User: What surface does this minibinder cover on its target, a SAM-dependent methyltransferase from Acidovorax sp. MR-S7?

Target sequence: MDAPFFERLYARSPDPWRFEGSWYEARKRALVLASLPRQRYGAAFEPACANGGLTAPLTTRCDRLLACDTAAPAVHATRERLAGQTHVECVQAWLPEQWPHGRLFDLVVLSEFLYYLAPPALDALLHALRASLLPHGTVLACHWRHPIPDCALDGDAVHACLHAGLALPRVLEVRDVDFRLDVWCAGPSAAGLEHRLE

Starting binder: MRVKRVDLGDYVAIITLDGDEVTLVIYERGDDGSETVVYVSRYKLSEEEVEDFDFYATQVARRVGYFRLMRRRRRRRS

Backbone model:
Amino acid sequence: MDAPFFERLYARSPDPWRFEGSWYEARKRALVLASLPRQRYGAAFEPACANGGLTAPLTTRCDRLLACDTAAPAVHATRERLAGQTHVECVQAWLPEQWPHGRLFDLVVLSEFLYYLAPPALDALLHALRASLLPHGTVLACHWRHPIPDCALDGDAVHACLHAGLALPRVLEVRDVDFRLDVWCAGPSAAGLEHRLE
Amino acid sequence: MRVKRVDLGDYVAIITLDGDEVTLVIYERGDDGSETVVYVSRYKLSEEEVEDFDFYATQVARRVGYFRLMRRRRRRRS
Repeated sequence: MDAPFFERLYARSPDPWRFEGSWYEARKRALVLASLPRQRYGAAFEPACANGGLTAPLTTRCDRLLACDTAAPAVHATRERLAGQTHVECVQAWLPEQWPHGRLFDLVVLSEFLYYLAPPALDALLHALRASLLPHGTVLACHWRHPIPDCALDGDAVHACLHAGLALPRVLEVRDVDFRLDVWCAGPSAAGLEHRLE
Repeated sequence: MRVKRVDLGDYVAIITLDGDEVTLVIYERGDDGSETVVYVSRYKLSEEEVEDFDFYATQVARRVGYFRLMRRRRRRRS
């Protein structure tokens, strides 16, 4: 497949794989957003953004948002969806090789991405993520739990690797039959951030 | 034996269930309506997944389609 093919694909449909029309996907996105312990973040990073379905609602929860994907058509579709959102940057990148070293984040969202990585690449990504996470930063991960052909890890295995490698408290765990959602951070809980008289 | 067709834009996935074994084939549609095989895999489903074959087959087909697109550029540089 070449770039003109991908441009034609996304020009016909911003969601050529029909991800956004599903109640399953809408419910999962709602859970992701509701699971973030802070209402607002300073700098967020979402790798593997696809067509920007999760990226779009994340824009209301952060001051700056970096998104990336390996597929140029996905980056194009996300940029088009988020036109006018001057705090959002979407770039083409292969991870972990092109991890945004030197950038710091207080939120990293890992949705439906890590099981595409071979174990050595996942380990390298974890090292880069830890170096990029601010001291009270939040990591949220959400992955399909069932086997995928040509993927060595399933979602449960990926989340186990994250838990061990992040060495941060897991503050929320959702075990759906089909997906897993975990949140890690060392900072105060959502309740701890609010005045109890509110 | 059950068969599921998943429309993925310019791709089509055909997923066949025989017992607990799935065969996934992804075709690329040409401008002339032709279909060319670009991916083939076989795998097994659990009992629960067999009961909801249409949902699970669709979810796997979508993820495999995305995964194949992510990797194509790296394999063609040589």

Advisor: It covers mostly loops, with target Trp17, Tyr24, Trp94, Tyr116, Trp144 and Pro149 offering rings to lean against. The binder meets them chiefly with its second helix and fourth strand. Every structure and binding effect here is computed, not measured.

User: Is there any binding penalty from swapping binder Glu28 to Arg, Leu69 to Gln and Met70 to Gln?

Advisor: Yes, a large predicted penalty, with no reliable docked position. Glu28 only grazes the target, while Leu69 and Met70, in the second helix, rest against target Trp17 and Thr70. Polar amides may suit those spots poorly, but no single swap can be blamed. The starting design remains the incumbent.

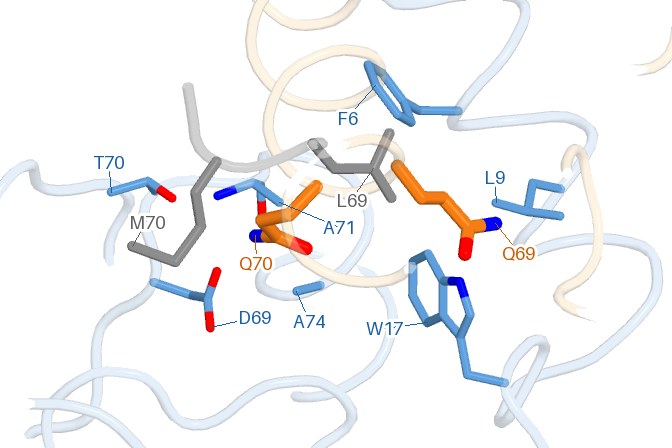
Leu69 to Gln and Met70 to Gln, overlaid on the earlier pose near target Trp17 and Thr70, with old side chains gray, new ones orange and target residues blue. Here and below, any dashes link polar atoms that lie close in one sampled model; the discussion ignores those that don't recur across predictions.

User: Would you expect Val37 to Pro with Glu49 to Gln to help the binder engage?

Advisor: Yes, it should help greatly, and this variant becomes the incumbent. Position 37, in the fourth strand, has no lasting target contact either way. In the first helix, Glu49's hydrogen bond to target His146 becomes a light touch from the uncharged Gln. These contacts don't explain the gain.

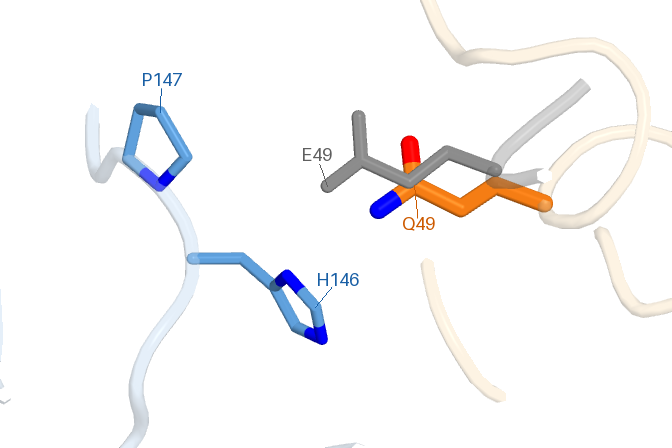
Glu49 to Gln beside target His146 and Pro147.

User: Would Arg73 to Glu hurt the binder's grip?

Advisor: No, it is predicted to improve it, giving a new incumbent. Late in the second helix, Arg73 only brushes target Trp94, whereas Glu lies against target Ala71 and hydrogen-bonds to target Gln92. The shorter, acidic side chain seems a better fit there.

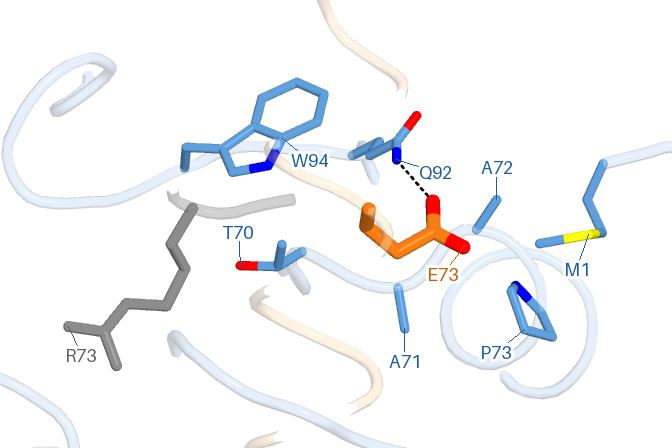
Arg73 to Glu near target Ala71, Gln92 and Trp94, with the old binder overlaid on the new pose.

User: Does Ile14 to Val carry a penalty?

Advisor: None is predicted, and no bonus either. Neither residue at this second-strand position holds a target contact, so the missing methyl probably matters little. The incumbent stays.

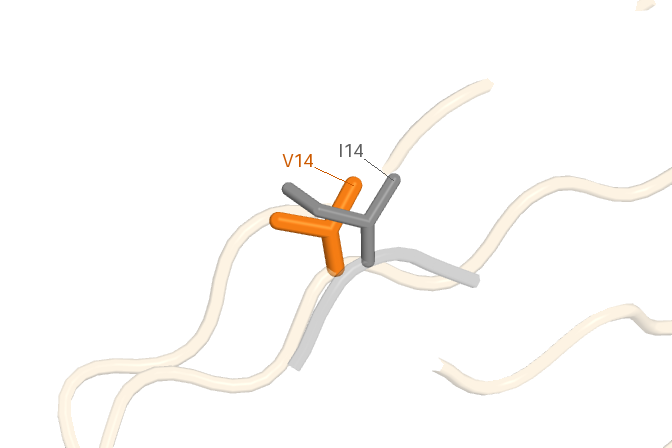
Ile14 to Val, with no target residue near enough to draw.

User: Should Phe67 to Met with Met70 to Leu help engagement?

Advisor: No, modelled engagement seems unaffected, so neither is kept. Met67 retains the ring's contacts with target Tyr116 and Asp150 but loses Cys151. Leu70, like Met, meets target Thr70 and Tyr116. These helix positions apparently tolerate some exchange among hydrophobic residues.

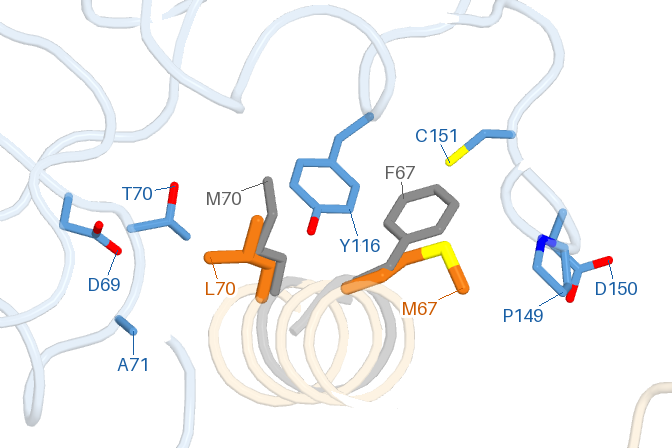
Phe67 to Met and Met70 to Leu near target Thr70, Tyr116, Asp150 and Cys151.

User: Would Arg62 to Glu with Arg74 to Ile weaken the grip?

Advisor: No, predicted binding holds steady, and the incumbent stands. In the second helix, position 62 leaves target Arg18 and Phe19 and puts a negative charge near target Glu25. Ile74 gives up a salt bridge to target Glu97 and a hydrogen bond to Leu95's backbone, but keeps Trp94 and adds Thr70. That nonpolar contact may offset the losses.

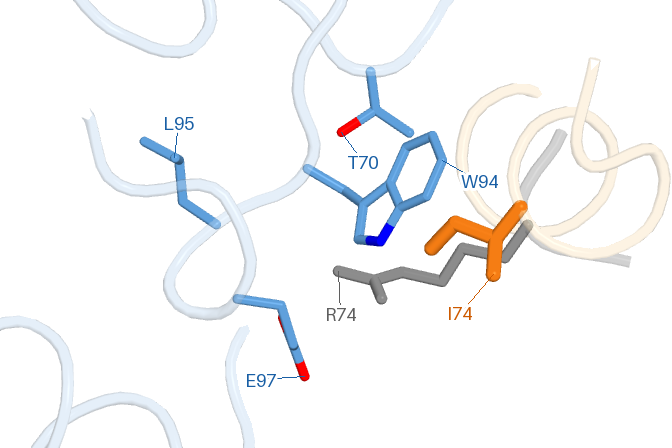
Arg74 to Ile among target Thr70, Trp94, Leu95 and Glu97.

User: Any penalty from Leu8 to Tyr, Tyr56 to Leu and Arg76 to Val?

Advisor: Yes, a heavy computed one. The variant finds no dependable pose and is dropped. In the incumbent, Leu8 skims target Pro16 and Trp17, and Arg76 holds no contact. Tyr56, in the second helix, lies against target Trp144 and His146 and hydrogen-bonds to Asp178. Leucine lacks both ring and hydroxyl, making that swap the likeliest cause, though it isn't isolated.

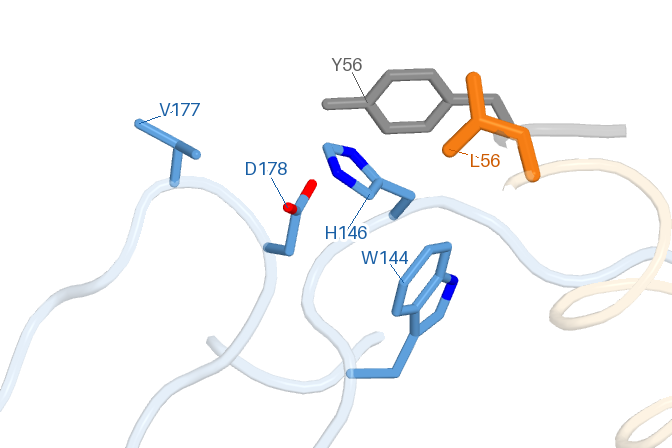
Tyr56 to Leu beside target Trp144, His146 and Asp178.

User: Would you expect Asp7 to His with Ser41 to Gln to help?

Advisor: No, it should hinder engagement, so the incumbent stays. First-strand position 7 trades faint contacts around target Arg12 and Pro16 for one with Arg18. Fourth-strand position 41 meets target Pro149 either way. The longer Gln may crowd it, but either swap could be responsible.

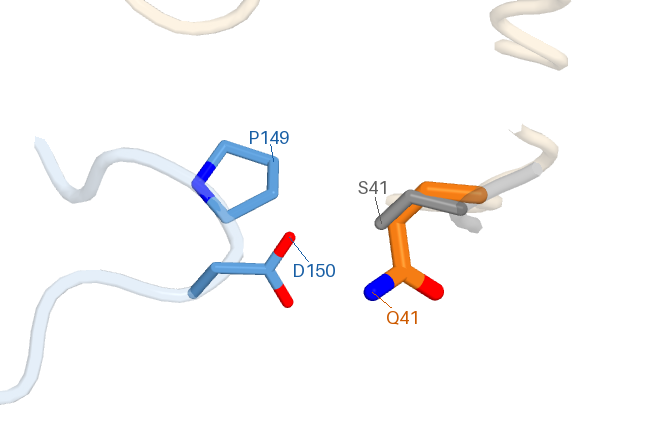
Ser41 to Gln beside target Pro149 and Asp150.

User: Would a variant with Asp31 to Glu, Phe67 to Trp and Leu69 to Phe hurt the grip?

Advisor: Yes, predicted binding weakens, and it is set aside. Loop position 31 loses a faint touch on target Arg12. Trp67 keeps target Tyr116 but loses Asp150 and Cys151, and Phe69 loses the leucine's contact with target Ala71. The bigger rings reach less of the target, suggesting a poorer fit.

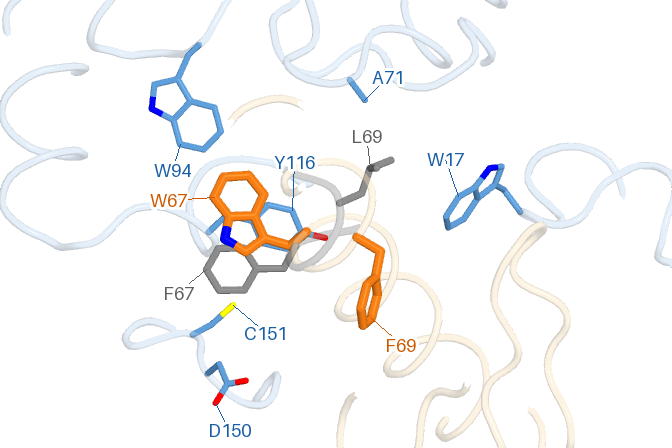
Phe67 to Trp and Leu69 to Phe near target Ala71, Tyr116, Asp150 and Cys151.

User: Is there a cost to Asp7 to Gly with Arg63 to Lys?

Advisor: None is predicted, nor any gain, so neither is adopted. Gly7 sheds only faint contacts. Midway along the second helix, Lys63 keeps arginine's contacts with target Tyr115, Tyr116, Trp144 and Ile148. It loses the Glu112 salt bridge and Tyr115 hydrogen bond, but also an unfavorable closeness to target Lys28, so the effects may cancel.

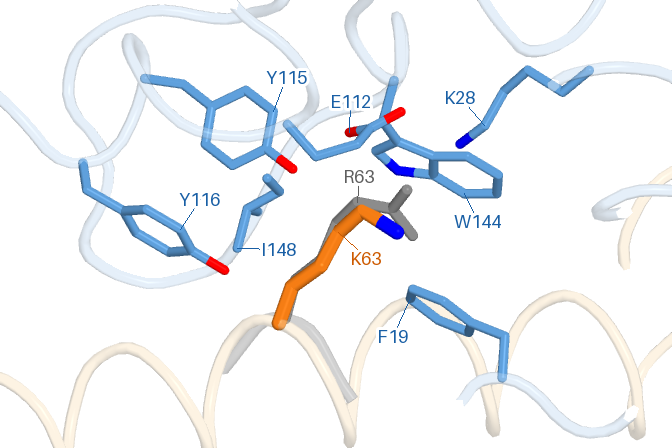
Arg63 to Lys among target Lys28, Glu112, Tyr115, Tyr116, Trp144 and Ile148.

User: Should Ser41 to Leu help the binder engage?

Advisor: No, it should hinder engagement severely, and the incumbent stands. Both side chains touch target Pro149, so the contacts alone don't explain it. Taken with the Gln variant, it suggests little room between this strand and the target's loop, even for a hydrophobic residue.

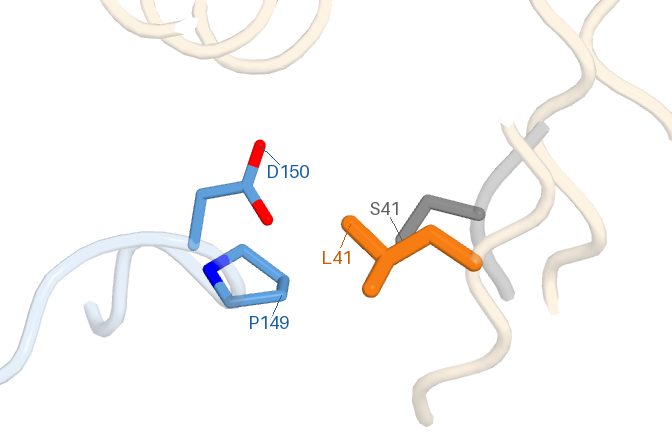
Ser41 to Leu beside target Pro149 and Asp150.

User: Would Asp10 to His hurt the grip?

Advisor: No, binding should hold steady, leaving the incumbent in place. This loop aspartate only grazes target Arg12, and histidine makes no lasting contact, so little seems at stake.

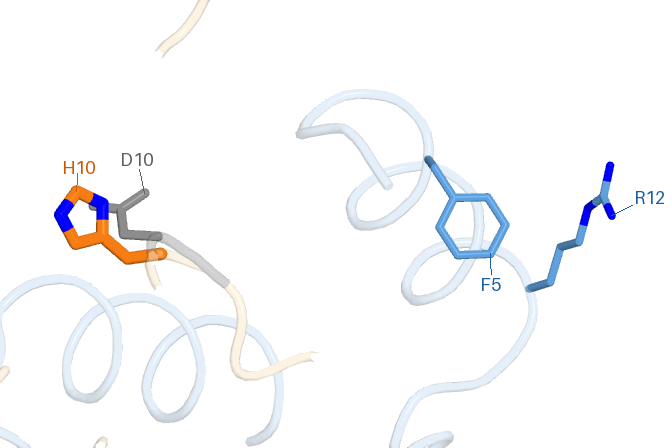
Asp10 to His near target Phe5 and Arg12.

User: Any penalty from Arg74 to Lys?

Advisor: No predicted penalty or bonus, so Arg stays. Lysine loses the hydrogen bond to target Leu95's backbone but still lies along Trp94 and pairs with Glu97. As with Ile, keeping the tryptophan contact may be enough.

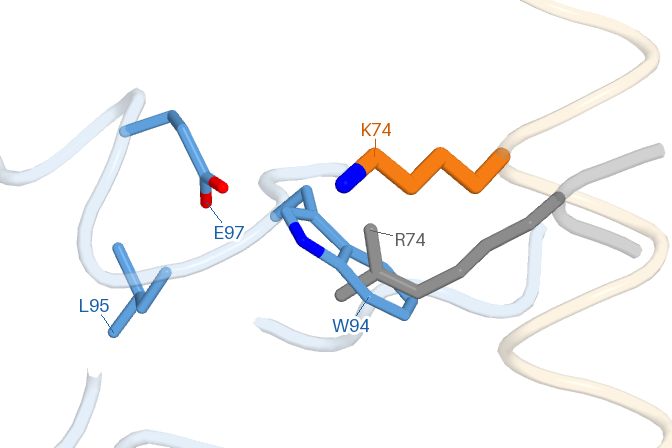
Arg74 to Lys beside target Trp94, Leu95 and Glu97.

User: Would you expect Val60 to Ala with Arg62 to Tyr to help?

Advisor: No, it should hinder engagement greatly, and both are discarded. Ala60, in the second helix, falls short of target Pro149, which valine covers. Tyr62 moves from target Arg18 and Phe19 to Trp17, and binder Arg63 no longer leans on target Tyr115. Uncovering the proline is a plausible cause, though the bulky tyrosine could also contribute.

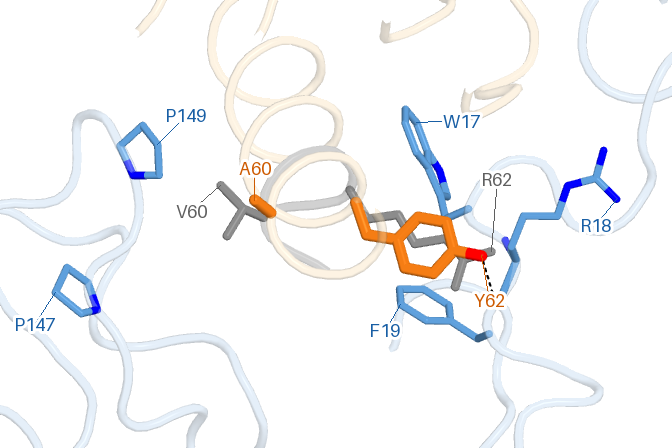
Val60 to Ala and Arg62 to Tyr near target Trp17, Arg18, Phe19 and Pro149.

User: Would Asp10 to Asn with Tyr39 to His loosen the grip?

Advisor: No, modelled binding holds level, and the incumbent remains. Asn10 gains hydrogen bonds to target Arg12 and the backbone of Phe5 and Leu9. In the fourth strand, the shorter His39 loses tyrosine's hydrogen bond to target Asp150 and only skims that loop. One change may balance the other.

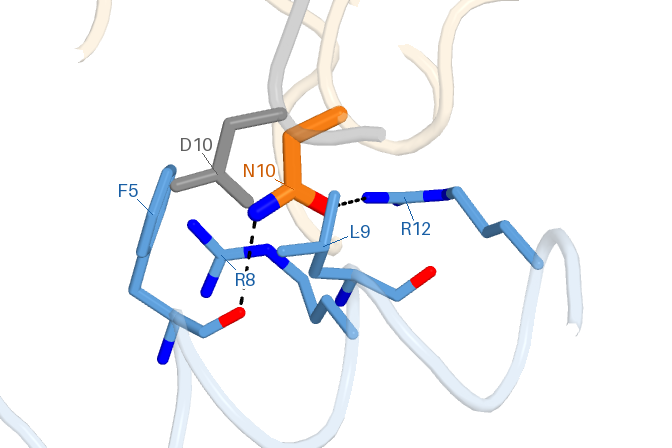
Asp10 to Asn among target Phe5, Arg8, Leu9 and Arg12.

User: Does Arg62 to Gln bring a penalty?

Advisor: Neither penalty nor bonus is predicted, so it isn't kept. Glutamine gives up target Arg18 and Phe19 without finding another partner, suggesting those contacts contribute little.

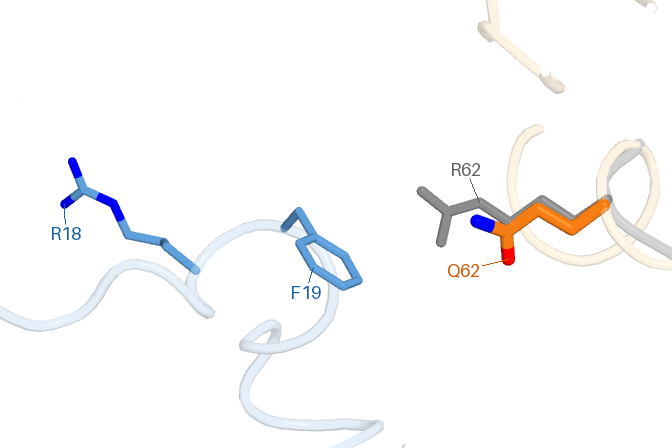
Arg62 to Gln near target Arg18 and Phe19.

User: Should Ser41 to Ala, Glu48 to Arg and Phe67 to Met help engagement?

Advisor: Yes, they should help, and this variant becomes the incumbent. Ala41 keeps target Pro149 with a small, nonpolar side chain. In the first helix, Arg48 reaches target Val177, where Glu had no contact. Met67 again keeps target Tyr116 and Asp150 while losing Cys151. Its earlier variant was level, which hints at the other swaps, but none is isolated.

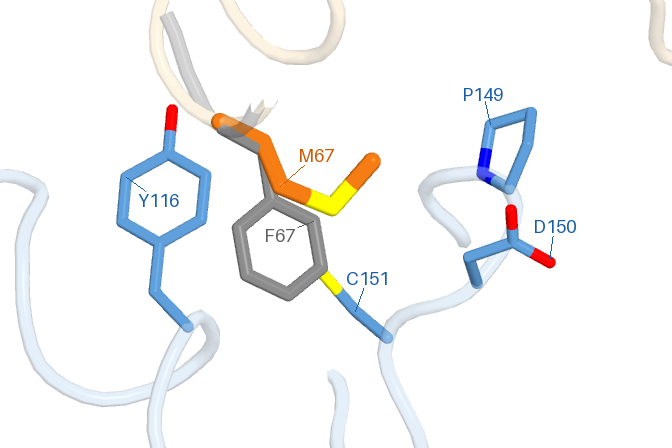
Phe67 to Met near target Tyr116, Pro149, Asp150 and Cys151.

User: Which design is best overall?

Advisor: That incumbent, which is predicted to bind far better than the start, with a confidently modelled interface. It carries Val37 to Pro, Ser41 to Ala, Glu48 to Arg, Glu49 to Gln, Phe67 to Met and Arg73 to Glu.

Final binder: MRVKRVDLGDYVAIITLDGDEVTLVIYERGDDGSETPVYVARYKLSERQVEDFDFYATQVARRVGYMRLMRRERRRRS

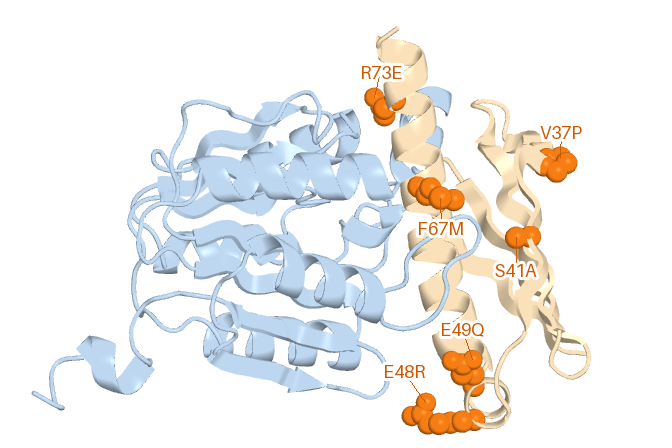
The final complex, with the target pale blue, the binder pale orange and side chains that differ from the start as orange spheres.

User: So what does this target want from a binder?

Advisor: The predictions favor surrounding target Pro149 with binder Tyr43, Val60, Val64 and a small residue at 41. Binder Phe55, Tyr56 and Gln59 cover target Trp144, with Tyr56 also hydrogen-bonding to Asp178. A long basic residue at 63 and Tyr66 meet the region around target Tyr116, though several of these positions are never varied.

Moderately sized hydrophobic residues suit 67, 69 and 70, Glu suits 73, and Arg, Lys or Ile can meet target Trp94 from 74. Pro37 with Gln49 is favored as a pair, and Arg48 alongside Ala41 and Met67.

The clearest thing to avoid is bulk at 41. On evidence from combined swaps, the predictions also disfavor shrinking Val60, removing Tyr56's ring, glutamines at 69 and 70, and larger rings at 67 and 69.